# Supplementary Note: Antibody Fv Mutants Against an OmpR/PhoB-Type Domain-Containing Protein from Nitrobacteraceae

Target, OmpR/PhoB-type domain-containing protein: MSVDLLLPNEWAVRGAQRDVVAAFLDAPGGALSYPDLAALICPTAKPKSQIVIARRHVRELRAKLGHLGVAIHARWGEGYEMPAASREIIRDAIEKRLAA

Starting antibody Fv, heavy chain (HC) then light chain (LC), each numbered sequentially: VH: EVQLEESGGGLVTPGGSLRLSCAASGYTFSKYHMSWVRQTPEKRLEWVAFIISGDDFTSYPDTVKGRFTISRDDAKNTLYLQMSSLQSEDTAMYYCTRHEGHSIAYWGRGTTLTVSS VL: QAVVTQESALTTSPGETVTLTCRSSTGAVTERHYANWVQEKPDHLFTGLIGAKNKRFAGVPVRFSGSLIGGKAALTITGAQTEDEAIYFCALRYYTRWVFGGGTKLTVL

Predicted starting complex, target first:
């Protein structure tokens, strides 16, 4: 299941990374577990691989989005959380593109 | 006056293909996002395709993704819906709609697709 | 996937005020859902009434108004008329996707 987000092209968030952003926006409290993140990219990933996959994608998203003020926080032993303020930055950008 | 006129509906057998067209007039076609919305025999409305102006972005619900393709020809003021691998649940009246920002402002009169053996 | 829920049927009388509601399965309806209201009359005639931010479309009678009330989108008809007998759908936007409610059949007796 993929979610089509109309993110600014200059953010270079594509493919599975776009699905991860969408999942953070839709998740209660902006929180995604390691299995949640791994399922978006590699649904058959073993538990050990799930953490590695999640860390890789979050690192890449931080690199692409950090300069915009978008943060993604580690939730020790559980996964990651995108704060509400960060989610609003992304939502505002999407809405500007859709308002045209 | 904004006018949207759909055409191309008909009777097809399961697995068949069909292209719907929507002729638009009364406004600058290229400036506006557009969608296709269908009404099933059970009277439910379902959004089935969205296309933005000025870019090649399109979006579909999972029920039709991979089978339906929305497109537009801004020079001809025409919106299209190419449908393939049609199934009985695709039977519906199909409406062309014009967006105005985040609003679904105008609706056509619809064209009927029946998918039956 | 999001489900949008409306009353299946409501009955009112000419001159009365009636309010139709639109609820999202994902939580409260907010301004980011850009609730739209559309009227269906016989022979599949669909007319947009209310768009994003509760803006009434040109030519729509002022008795129709949109609002957000109690975490739902609402369409209020102030002083209902017999020609308002119709089916009313709401649509909520989830990013690039739209989800329609099941429609409310309004009877005006």
């Amino acid at each position: 299941m993929s979610v089509d987000l109309l993110l600014p092209n200059e953010w270079a968030v594509r493919g599975a990374q776009r699905d991860v952003v969408a999942a953070f926006l839709d998740a209660p409290g902006g929180a995604l577990s390691y299995p949640d993140l791994a399922a978006l990219i590699c649904p058959t990933a073993k538990p050990k691989s799930q953490i590695v996959i999640a860390r890789r994608h979050v690192r890449e998203l931080r690199a692409k989005l950090g300069h915009l003020g978008v943060a993604i926080h580690a939730r020790w032993g559980e996964g990651y959380e995108m704060p509400a303020a960060s989610r609003e930055i992304i939502r505002d950008a999407i809405e500007k593109r859709l308002a045209a | 006056e904004v006018q949207l006129e759909e055409s191309g509906g008909g009777l097809v057998t399961p697995g068949g293909s069909l292209r719907l067209s929507c002729a638009a007039s009364g406004y600058t076609f290229s400036k506006y996002h557009m969608s296709w919305v269908r009404q099933t025999p059970e009277k439910r409305l379902e959004w089935v395709a969205f296309i933005i102006s000025g870019d090649d972005f399109t979006s579909y619900p999972d029920t039709v993704k991979g089978r339906f393709t929305i497109s537009r020809d801004d020079a001809k003021n025409t919106l299209y819906l190419q449908m393939s691998s049609l199934q009985s649940e695709d039977t519906a009246m199909y409406y062309c709609t014009r967006h105005e920002g985040h609003s679904i402002a105008y609706w056509g009169r619809g064209t009927t697709l029946t998918v039956s053996s | 996937q999001a489900v949008v829920t409306q009353e299946s049927a409501l009955t009112t009388s000419p001159g009365e005020t009636v309010t139709l509601t639109c609820r999202s399965s994902t939580g409260a309806v907010t301004e980011r859902h850009y609730a739209n209201w559309v009227q269906e009359k016989p022979d599949h005639l669909f007319t947009g009434l209310i768009g994003a931010k509760n803006k009434r479309f040109a030519g729509v009678p002022v008795r129709f108004s949109g609002s957000l009330i109690g975490g739902k989108a609402a369409l209020t008809i102030t002083g209902a008329q017999t020609e308002d007998e119709a089916i009313y759908f709401c649509a909520l936007r989830y990013y690039t996707r739209w989800v329609f409610g099941g429609g409310t059949k309004l009877t005006v007796l």

All structures and binding outcomes here are computed, not measured, and only experiments could confirm them.

## 1. LC R32 to H, Y94 to H and T96 to S

With R to H at LC position 32, Y to H at LC position 94 and T to S at LC position 96, predicted binding is improved, and this mutant becomes the best design so far. R32, in CDR-L1, forms salt bridges with target E88, D92 and E95 and lies against R91; H32 keeps only a light touch on E95. Position 94 has no lasting contact either way, and S96 preserves the hydrogen bond to the backbone of target D4. Elsewhere, HC H33 now bonds to the backbone of R97, and HC G101 pairs backbone to backbone with A100. The lost salt bridges make the gain surprising; relief of the repulsion between R32 and target R91 may contribute, but the three swaps cannot be separated.

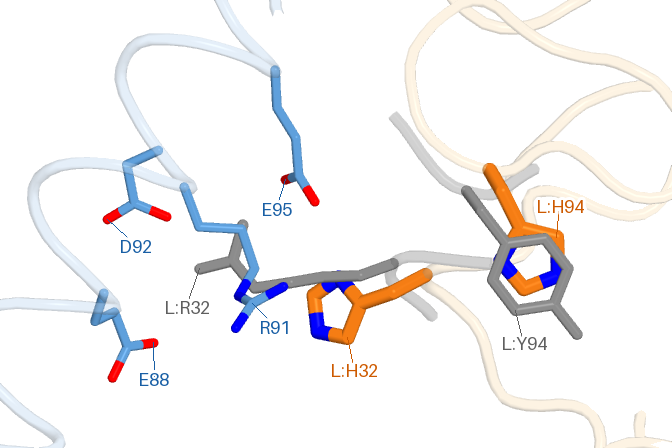
Close-up of R to H at LC position 32 and Y to H at LC position 94, with the old side chains in gray, the new ones in orange and target residues E88, R91, D92 and E95 in blue. Here and below, any dashes link polar atoms that lie close in one sampled model; the text counts only contacts that most of the models share.

## 2. HC E100 to R and G101 to L

The mutant with E to R at HC position 100 and G to L at HC position 101 ranks higher and is carried forward. Both residues sit in CDR-H3, near the target's C-terminal alanines. E100 grazes A100, while R100 grazes A99 and A100. The backbone hydrogen bond at position 101 moves from A100 to A99. Leucine may help by adding nonpolar surface near these alanines, though the pair of swaps does not show which one matters.

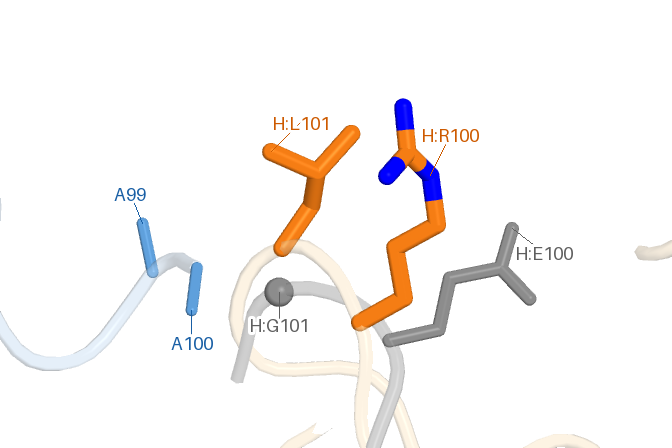
Close-up of G to L at HC position 101 and E to R at HC position 100, with target residues A99 and A100.

## 3. LC S96 to T

S to T at LC position 96, which restores the starting residue in CDR-L3, is predicted to bind far worse, so S96 stays. S96 makes only slight contact with target D4 and L98, and the model finds no reliable placement for the mutant. Threonine is slightly bulkier than serine, but the contacts do not explain so large a drop, especially as the starting design carries threonine here.

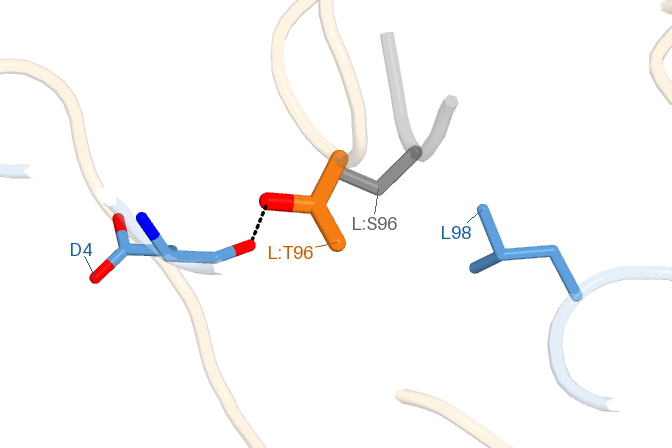
Close-up of S to T at LC position 96, with target residues D4 and L98.

## 4. HC F57 to Y, HC L101 to M and LC S96 to N

Combining F to Y at HC position 57, L to M at HC position 101 and S to N at LC position 96 is predicted to diminish binding strongly, and the mutant is set aside. F57, in CDR-H2, rests against target D4, L5 and L6. Y57 gains a hydrogen bond to the backbone of D4 but loses L5. M101 keeps its backbone bond to A99 and adds side-chain contact there, while N96 touches V3, D4 and L98 only lightly. HC S59 loses its contact with D4, and HC K65 its salt bridge to the same residue. Weaker engagement of D4's negative charge may contribute, but no single swap can be blamed.

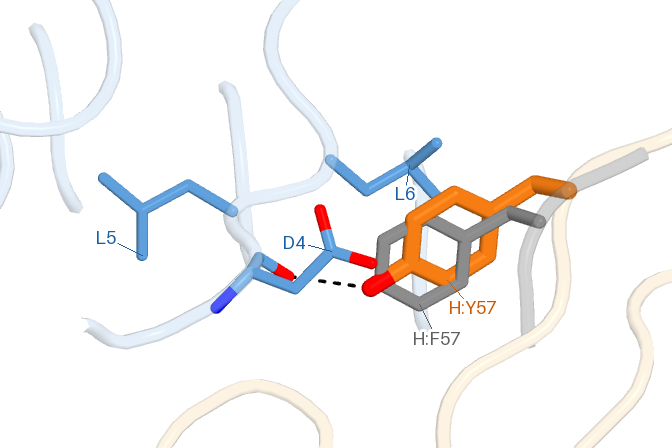
Close-up of F to Y at HC position 57, with target residues D4, L5 and L6.

## 5. HC F50 to W and L101 to T

The mutant with F to W at HC position 50 and L to T at HC position 101 ranks far lower, leaving the best design so far in place. F50, in CDR-H2, covers target L98, and L101 pairs through its backbone with A99. Neither new residue has a dependable modelled position. Tryptophan may be too large beside L98, but the smaller, more polar threonine could equally be at fault.

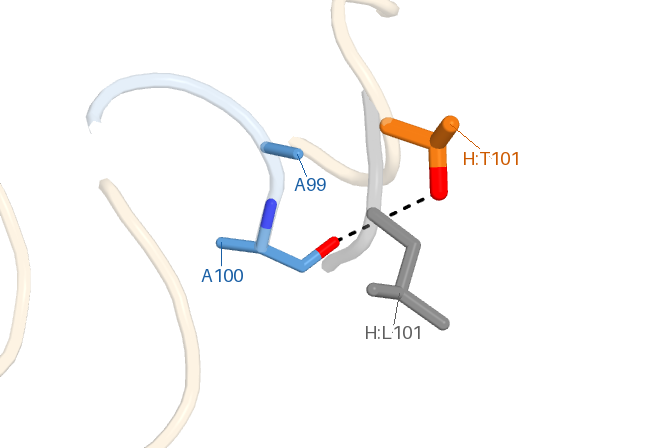
Close-up of L to T at HC position 101, with target residues A99 and A100.

## 6. LC Y34 to F

Y to F at LC position 34 is predicted to boost binding, and F34 joins the best design so far. Y34, in CDR-L1, both hydrogen-bonds to target E95 and lies against it. F34 gives up the bond but keeps the contact. As this is a lone swap, the gain belongs to it; perhaps burying a ring without a polar hydroxyl costs less than the lost bond was worth.

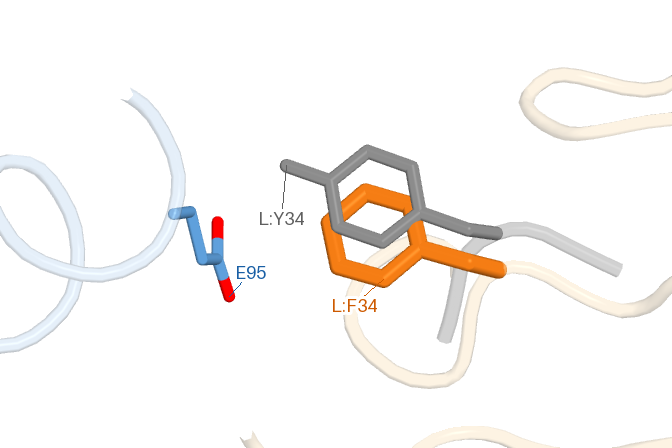
Close-up of Y to F at LC position 34, with target residue E95.

## 7. LC R93 to Y

With R to Y at LC position 93, predicted binding is greatly reduced, and R93 is retained. This CDR-L3 arginine lies along target L98, on the helix near the C-terminus. The mutant yields no trustworthy pose, so its contacts cannot be read. A rigid aromatic ring may suit this spot less well than arginine's long, flexible chain.

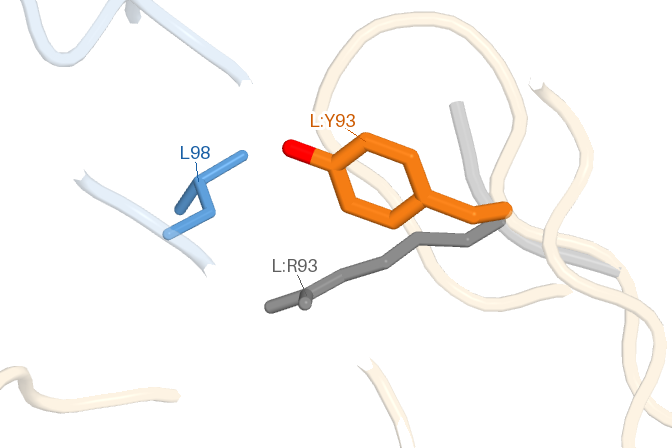
Close-up of R to Y at LC position 93, laid onto the earlier design's pose, with target residue L98.

## 8. LC S96 to V

S to V at LC position 96 is predicted to bind worse, so serine remains. V96 settles against target L98, where S96 has only a light touch, and HC S59 gains a hydrogen bond to D4. Against that, LC H32 loses its hydrogen bond to R91. The added contact brings no predicted benefit; valine's greater bulk may be unwelcome here.

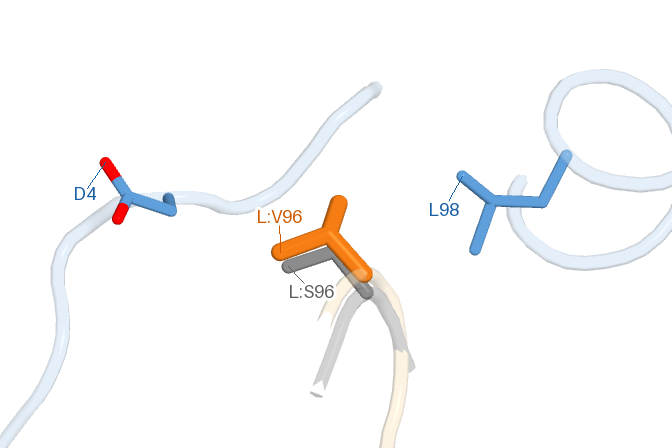
Close-up of S to V at LC position 96, with target residues D4 and L98.

## 9. HC H102 to K and LC H32 to N

The mutant pairing H to K at HC position 102 with H to N at LC position 32 ranks far lower and is not kept. H102, in CDR-H3, hydrogen-bonds to the backbone of target E95 and lies against E95, L98 and A99. H32 bonds to and covers R91 and E95. Neither replacement is placed with confidence. Both swaps remove an aromatic ring, which may matter, but their effects cannot be told apart.

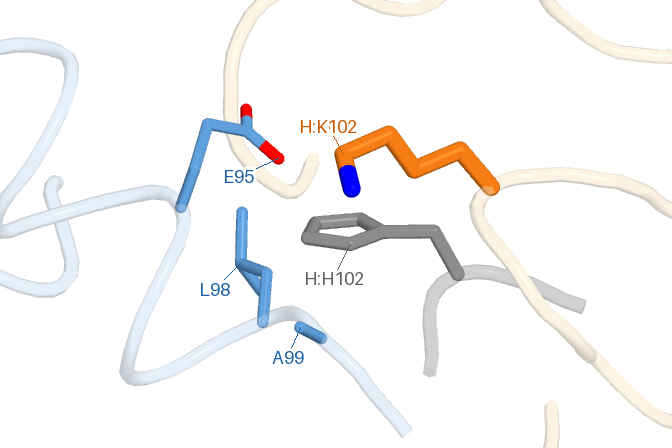
Close-up of H to K at HC position 102, with target residues E95, L98 and A99.

## 10. HC H33 to I

H to I at HC position 33 is predicted to diminish binding greatly, and the best design so far keeps H33. This CDR-H1 histidine hydrogen-bonds to the backbone of target R97 and rests on L98 and A100. I33 keeps the nonpolar contacts but loses the bond, probably an important loss, since isoleucine's side chain cannot form one. Around it, HC I52 loses L6, HC F57 loses L5 and LC H32 loses its packing against E95. New contacts from HC S59 to D4 and LC Y95 to L25 do not make up for this.

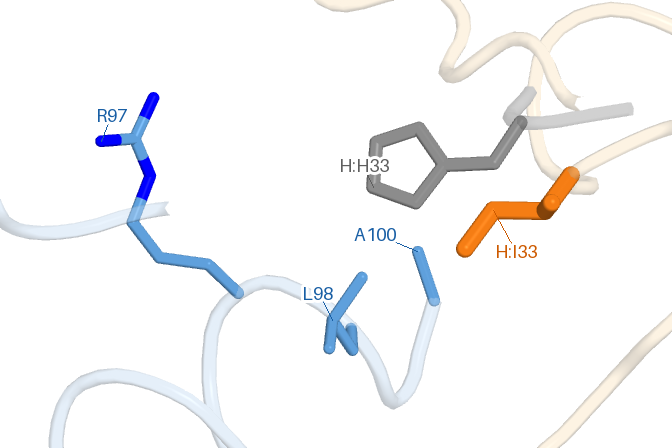
Close-up of H to I at HC position 33, with target residues R97, L98 and A100.

## 11. HC I52 to V

With I to V at HC position 52, predicted binding is essentially unchanged, and I52 stays. I52, in CDR-H2, nestles against target L6; the shorter V52 only brushes it. HC K65 also loses its salt bridge with D4. Valine is still nonpolar, which may be why the trimming costs so little.

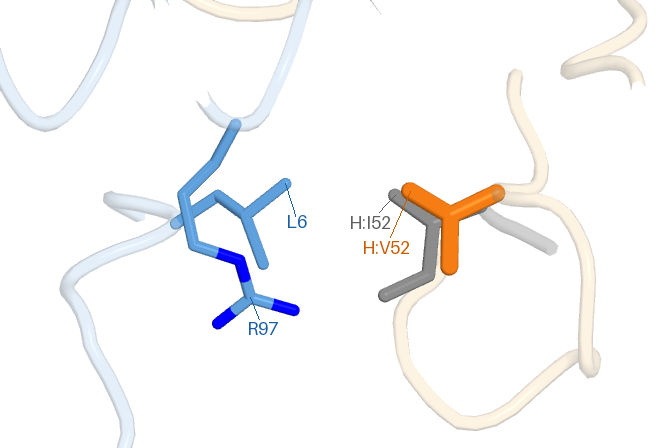
Close-up of I to V at HC position 52, with target residues L6 and R97.

## 12. HC L101 to M and LC H94 to M

L to M at HC position 101 together with H to M at LC position 94 leaves the predicted ranking about level, so neither swap is adopted. M101 exchanges the backbone bond to target A99 for side-chain contact with it. H94 lightly touches V3 and D26, whereas M94 holds no lasting contact. HC K65 gains a hydrogen bond to S2, and LC Y95 reaches L25. Leucine and methionine are both sizeable and nonpolar, which may explain the similar result at position 101.

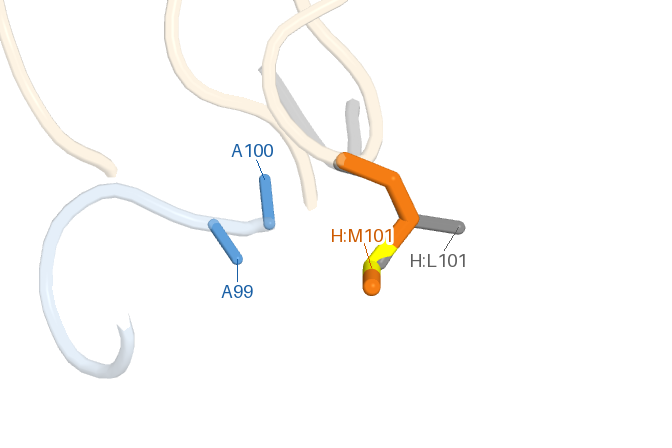
Close-up of L to M at HC position 101, with target residues A99 and A100.

## 13. LC Y95 to W and S96 to Y

The mutant with Y to W at LC position 95 and S to Y at LC position 96 is predicted to bind far worse, and both original residues remain. Y95, in CDR-L3, spans target V3, L5, R91 and I94, while S96 barely reaches D4 and L98. No firm pose emerges for either new side chain. Both are larger than the residues they replace, so crowding is a plausible cause, though not one that can be assigned to either position.

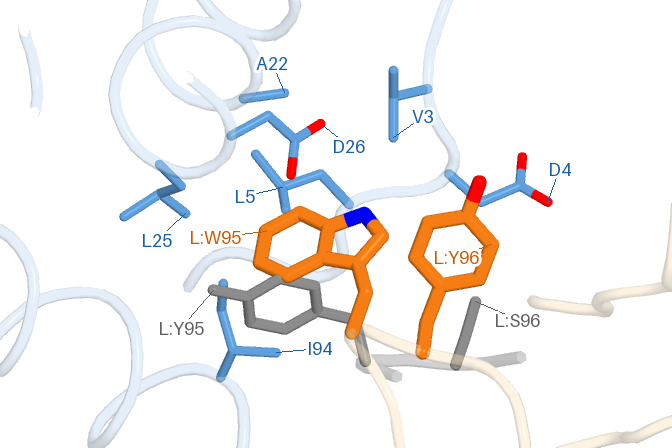
Close-up of Y to W at LC position 95 and S to Y at LC position 96, with target residues including V3, D4, L5, L25, D26 and I94.

## 14. HC D56 to N and LC Y95 to R

D to N at HC position 56 combined with Y to R at LC position 95 gives no clear change in predicted binding, and the best design so far stands. D56, in CDR-H2, grazes target N9 and R97; N56 has no stable contact. R95 keeps L5 but gives up V3, R91 and I94, gaining a salt bridge with D26. That pairing of opposite charges may offset the lost ring contacts.

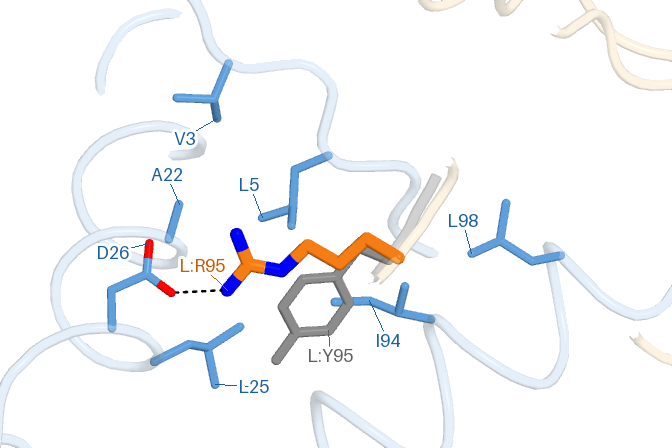
Close-up of Y to R at LC position 95, with target residues including V3, L5, L25, D26, I94 and L98.

## 15. HC I52 to M and LC R93 to F

With I to M at HC position 52 and R to F at LC position 93, the mutant ranks far lower and is dropped. M52 touches target L98 as well as L6, and F93 still lies against L98. HC H33 shifts its hydrogen bond from the backbone of R97 to that of L98 and no longer packs there, while LC Y95 loses L5. HC Y60 and K65 gain bonds to D4 and the backbone of S2. Losing arginine's flexible, charged chain at position 93 may hurt, but M52 could share the blame.

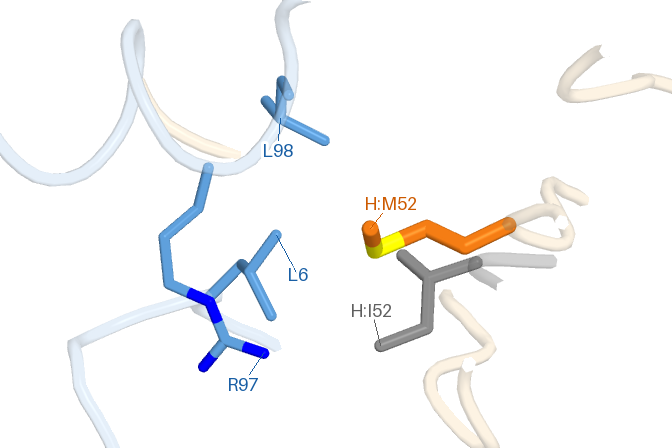
Close-up of I to M at HC position 52, with target residues L6, R97 and L98.

## 16. HC H33 to Q

H to Q at HC position 33 leaves predicted binding unchanged, so H33 is kept. Q33 hydrogen-bonds to the backbone of target R97, L98 and A100 and still covers L98 and A100. LC S96 also moves against L98. Glutamine, like histidine, is polar enough to hold the backbone bond, which probably explains the parity; the extra bonds bring no predicted gain.

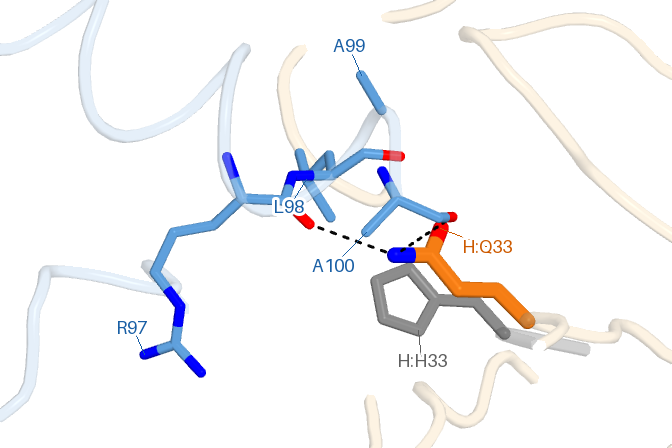
Close-up of H to Q at HC position 33, with target residues R97, L98, A99 and A100.

## 17. LC Y95 to K

Y to K at LC position 95 is predicted to reduce binding severely, and Y95 remains. The tyrosine's contacts with target V3, L5, R91 and I94 have no readable counterpart, because the mutant lacks a convincing pose. Lysine gives up the aromatic ring, a likely cost, but the contacts do not reveal why it fares so much worse than the arginine mutant, which also carried N56 on the HC.

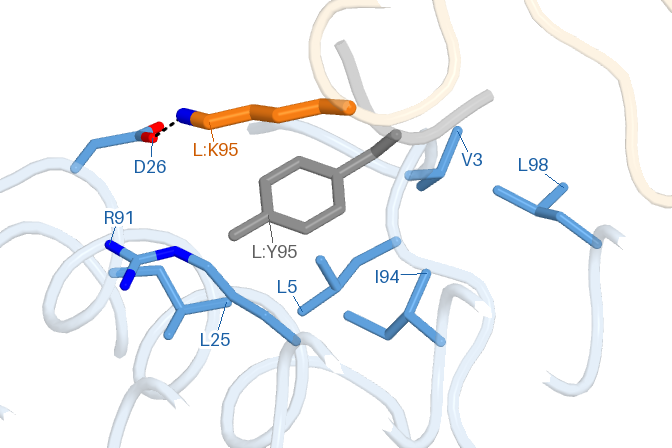
Close-up of Y to K at LC position 95, with target residues including V3, L5, L25, D26, R91, I94 and L98.

## 18. LC R97 to T

For R to T at LC position 97, predicted binding is about the same, and the swap is not taken up. R97 of the LC, in CDR-L3, only skims target S2 and V3, and T97 has no steady contact. HC K65 loses its salt bridge with D4 as well. The arginine's contact is so slight that losing it probably matters little.

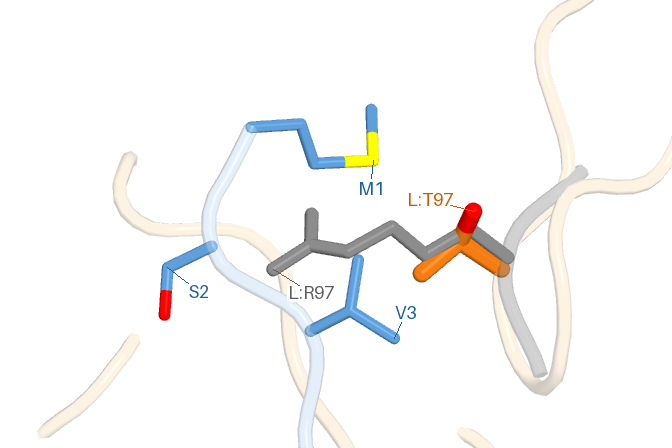
Close-up of R to T at LC position 97, with target residues M1, S2 and V3.

## Final design and what this target wants

The overall best is the mutant from trial 6, predicted to bind far better than the start, with moderate confidence in its modelled interface. It carries R100 and L101 on the HC, and H32, F34, H94 and S96 on the LC.

Final design, HC then LC: VH: EVQLEESGGGLVTPGGSLRLSCAASGYTFSKYHMSWVRQTPEKRLEWVAFIISGDDFTSYPDTVKGRFTISRDDAKNTLYLQMSSLQSEDTAMYYCTRHRLHSIAYWGRGTTLTVSS VL: QAVVTQESALTTSPGETVTLTCRSSTGAVTEHHFANWVQEKPDHLFTGLIGAKNKRFAGVPVRFSGSLIGGKAALTITGAQTEDEAIYFCALRHYSRWVFGGGTKLTVL

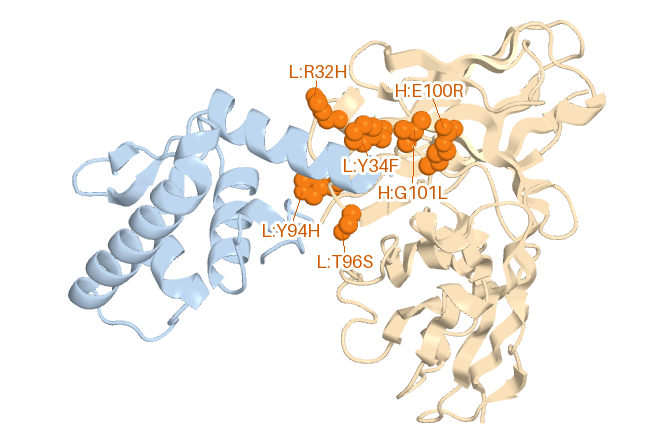
The whole final complex, with the target in pale blue, the binder in pale orange and the side chains that differ from the start as orange spheres.

This target offers a nonpolar surface, built around L5, L6, L98, A99 and A100, with charged residues such as D4, R91 and E95 among it. The predictions favor a binder that covers the nonpolar part and adds a few well-placed polar contacts.

On the HC, position 33 favors a polar side chain that can bond to the target's backbone: histidine and glutamine rank alike, and isoleucine far lower. Position 52 accepts isoleucine or valine beside L6. Leucine or methionine appears to suit position 101. F50, F57 and H102 look worth keeping, but their replacements were tried only alongside other swaps.

On the LC, phenylalanine is favored at position 34 against E95. Arginine is favored at position 93, where tyrosine fails alone and phenylalanine fails in company. Tyrosine suits position 95; arginine may be tolerated, but lysine is best avoided. Serine is the safest choice at position 96, since every larger residue tried in its place ranks lower, some only in combination. Histidine at position 32 belongs to an improved set, though its own share is unknown.

Extra contacts alone are a poor guide: V96 gains contact yet ranks lower, while F34 loses a hydrogen bond and ranks higher.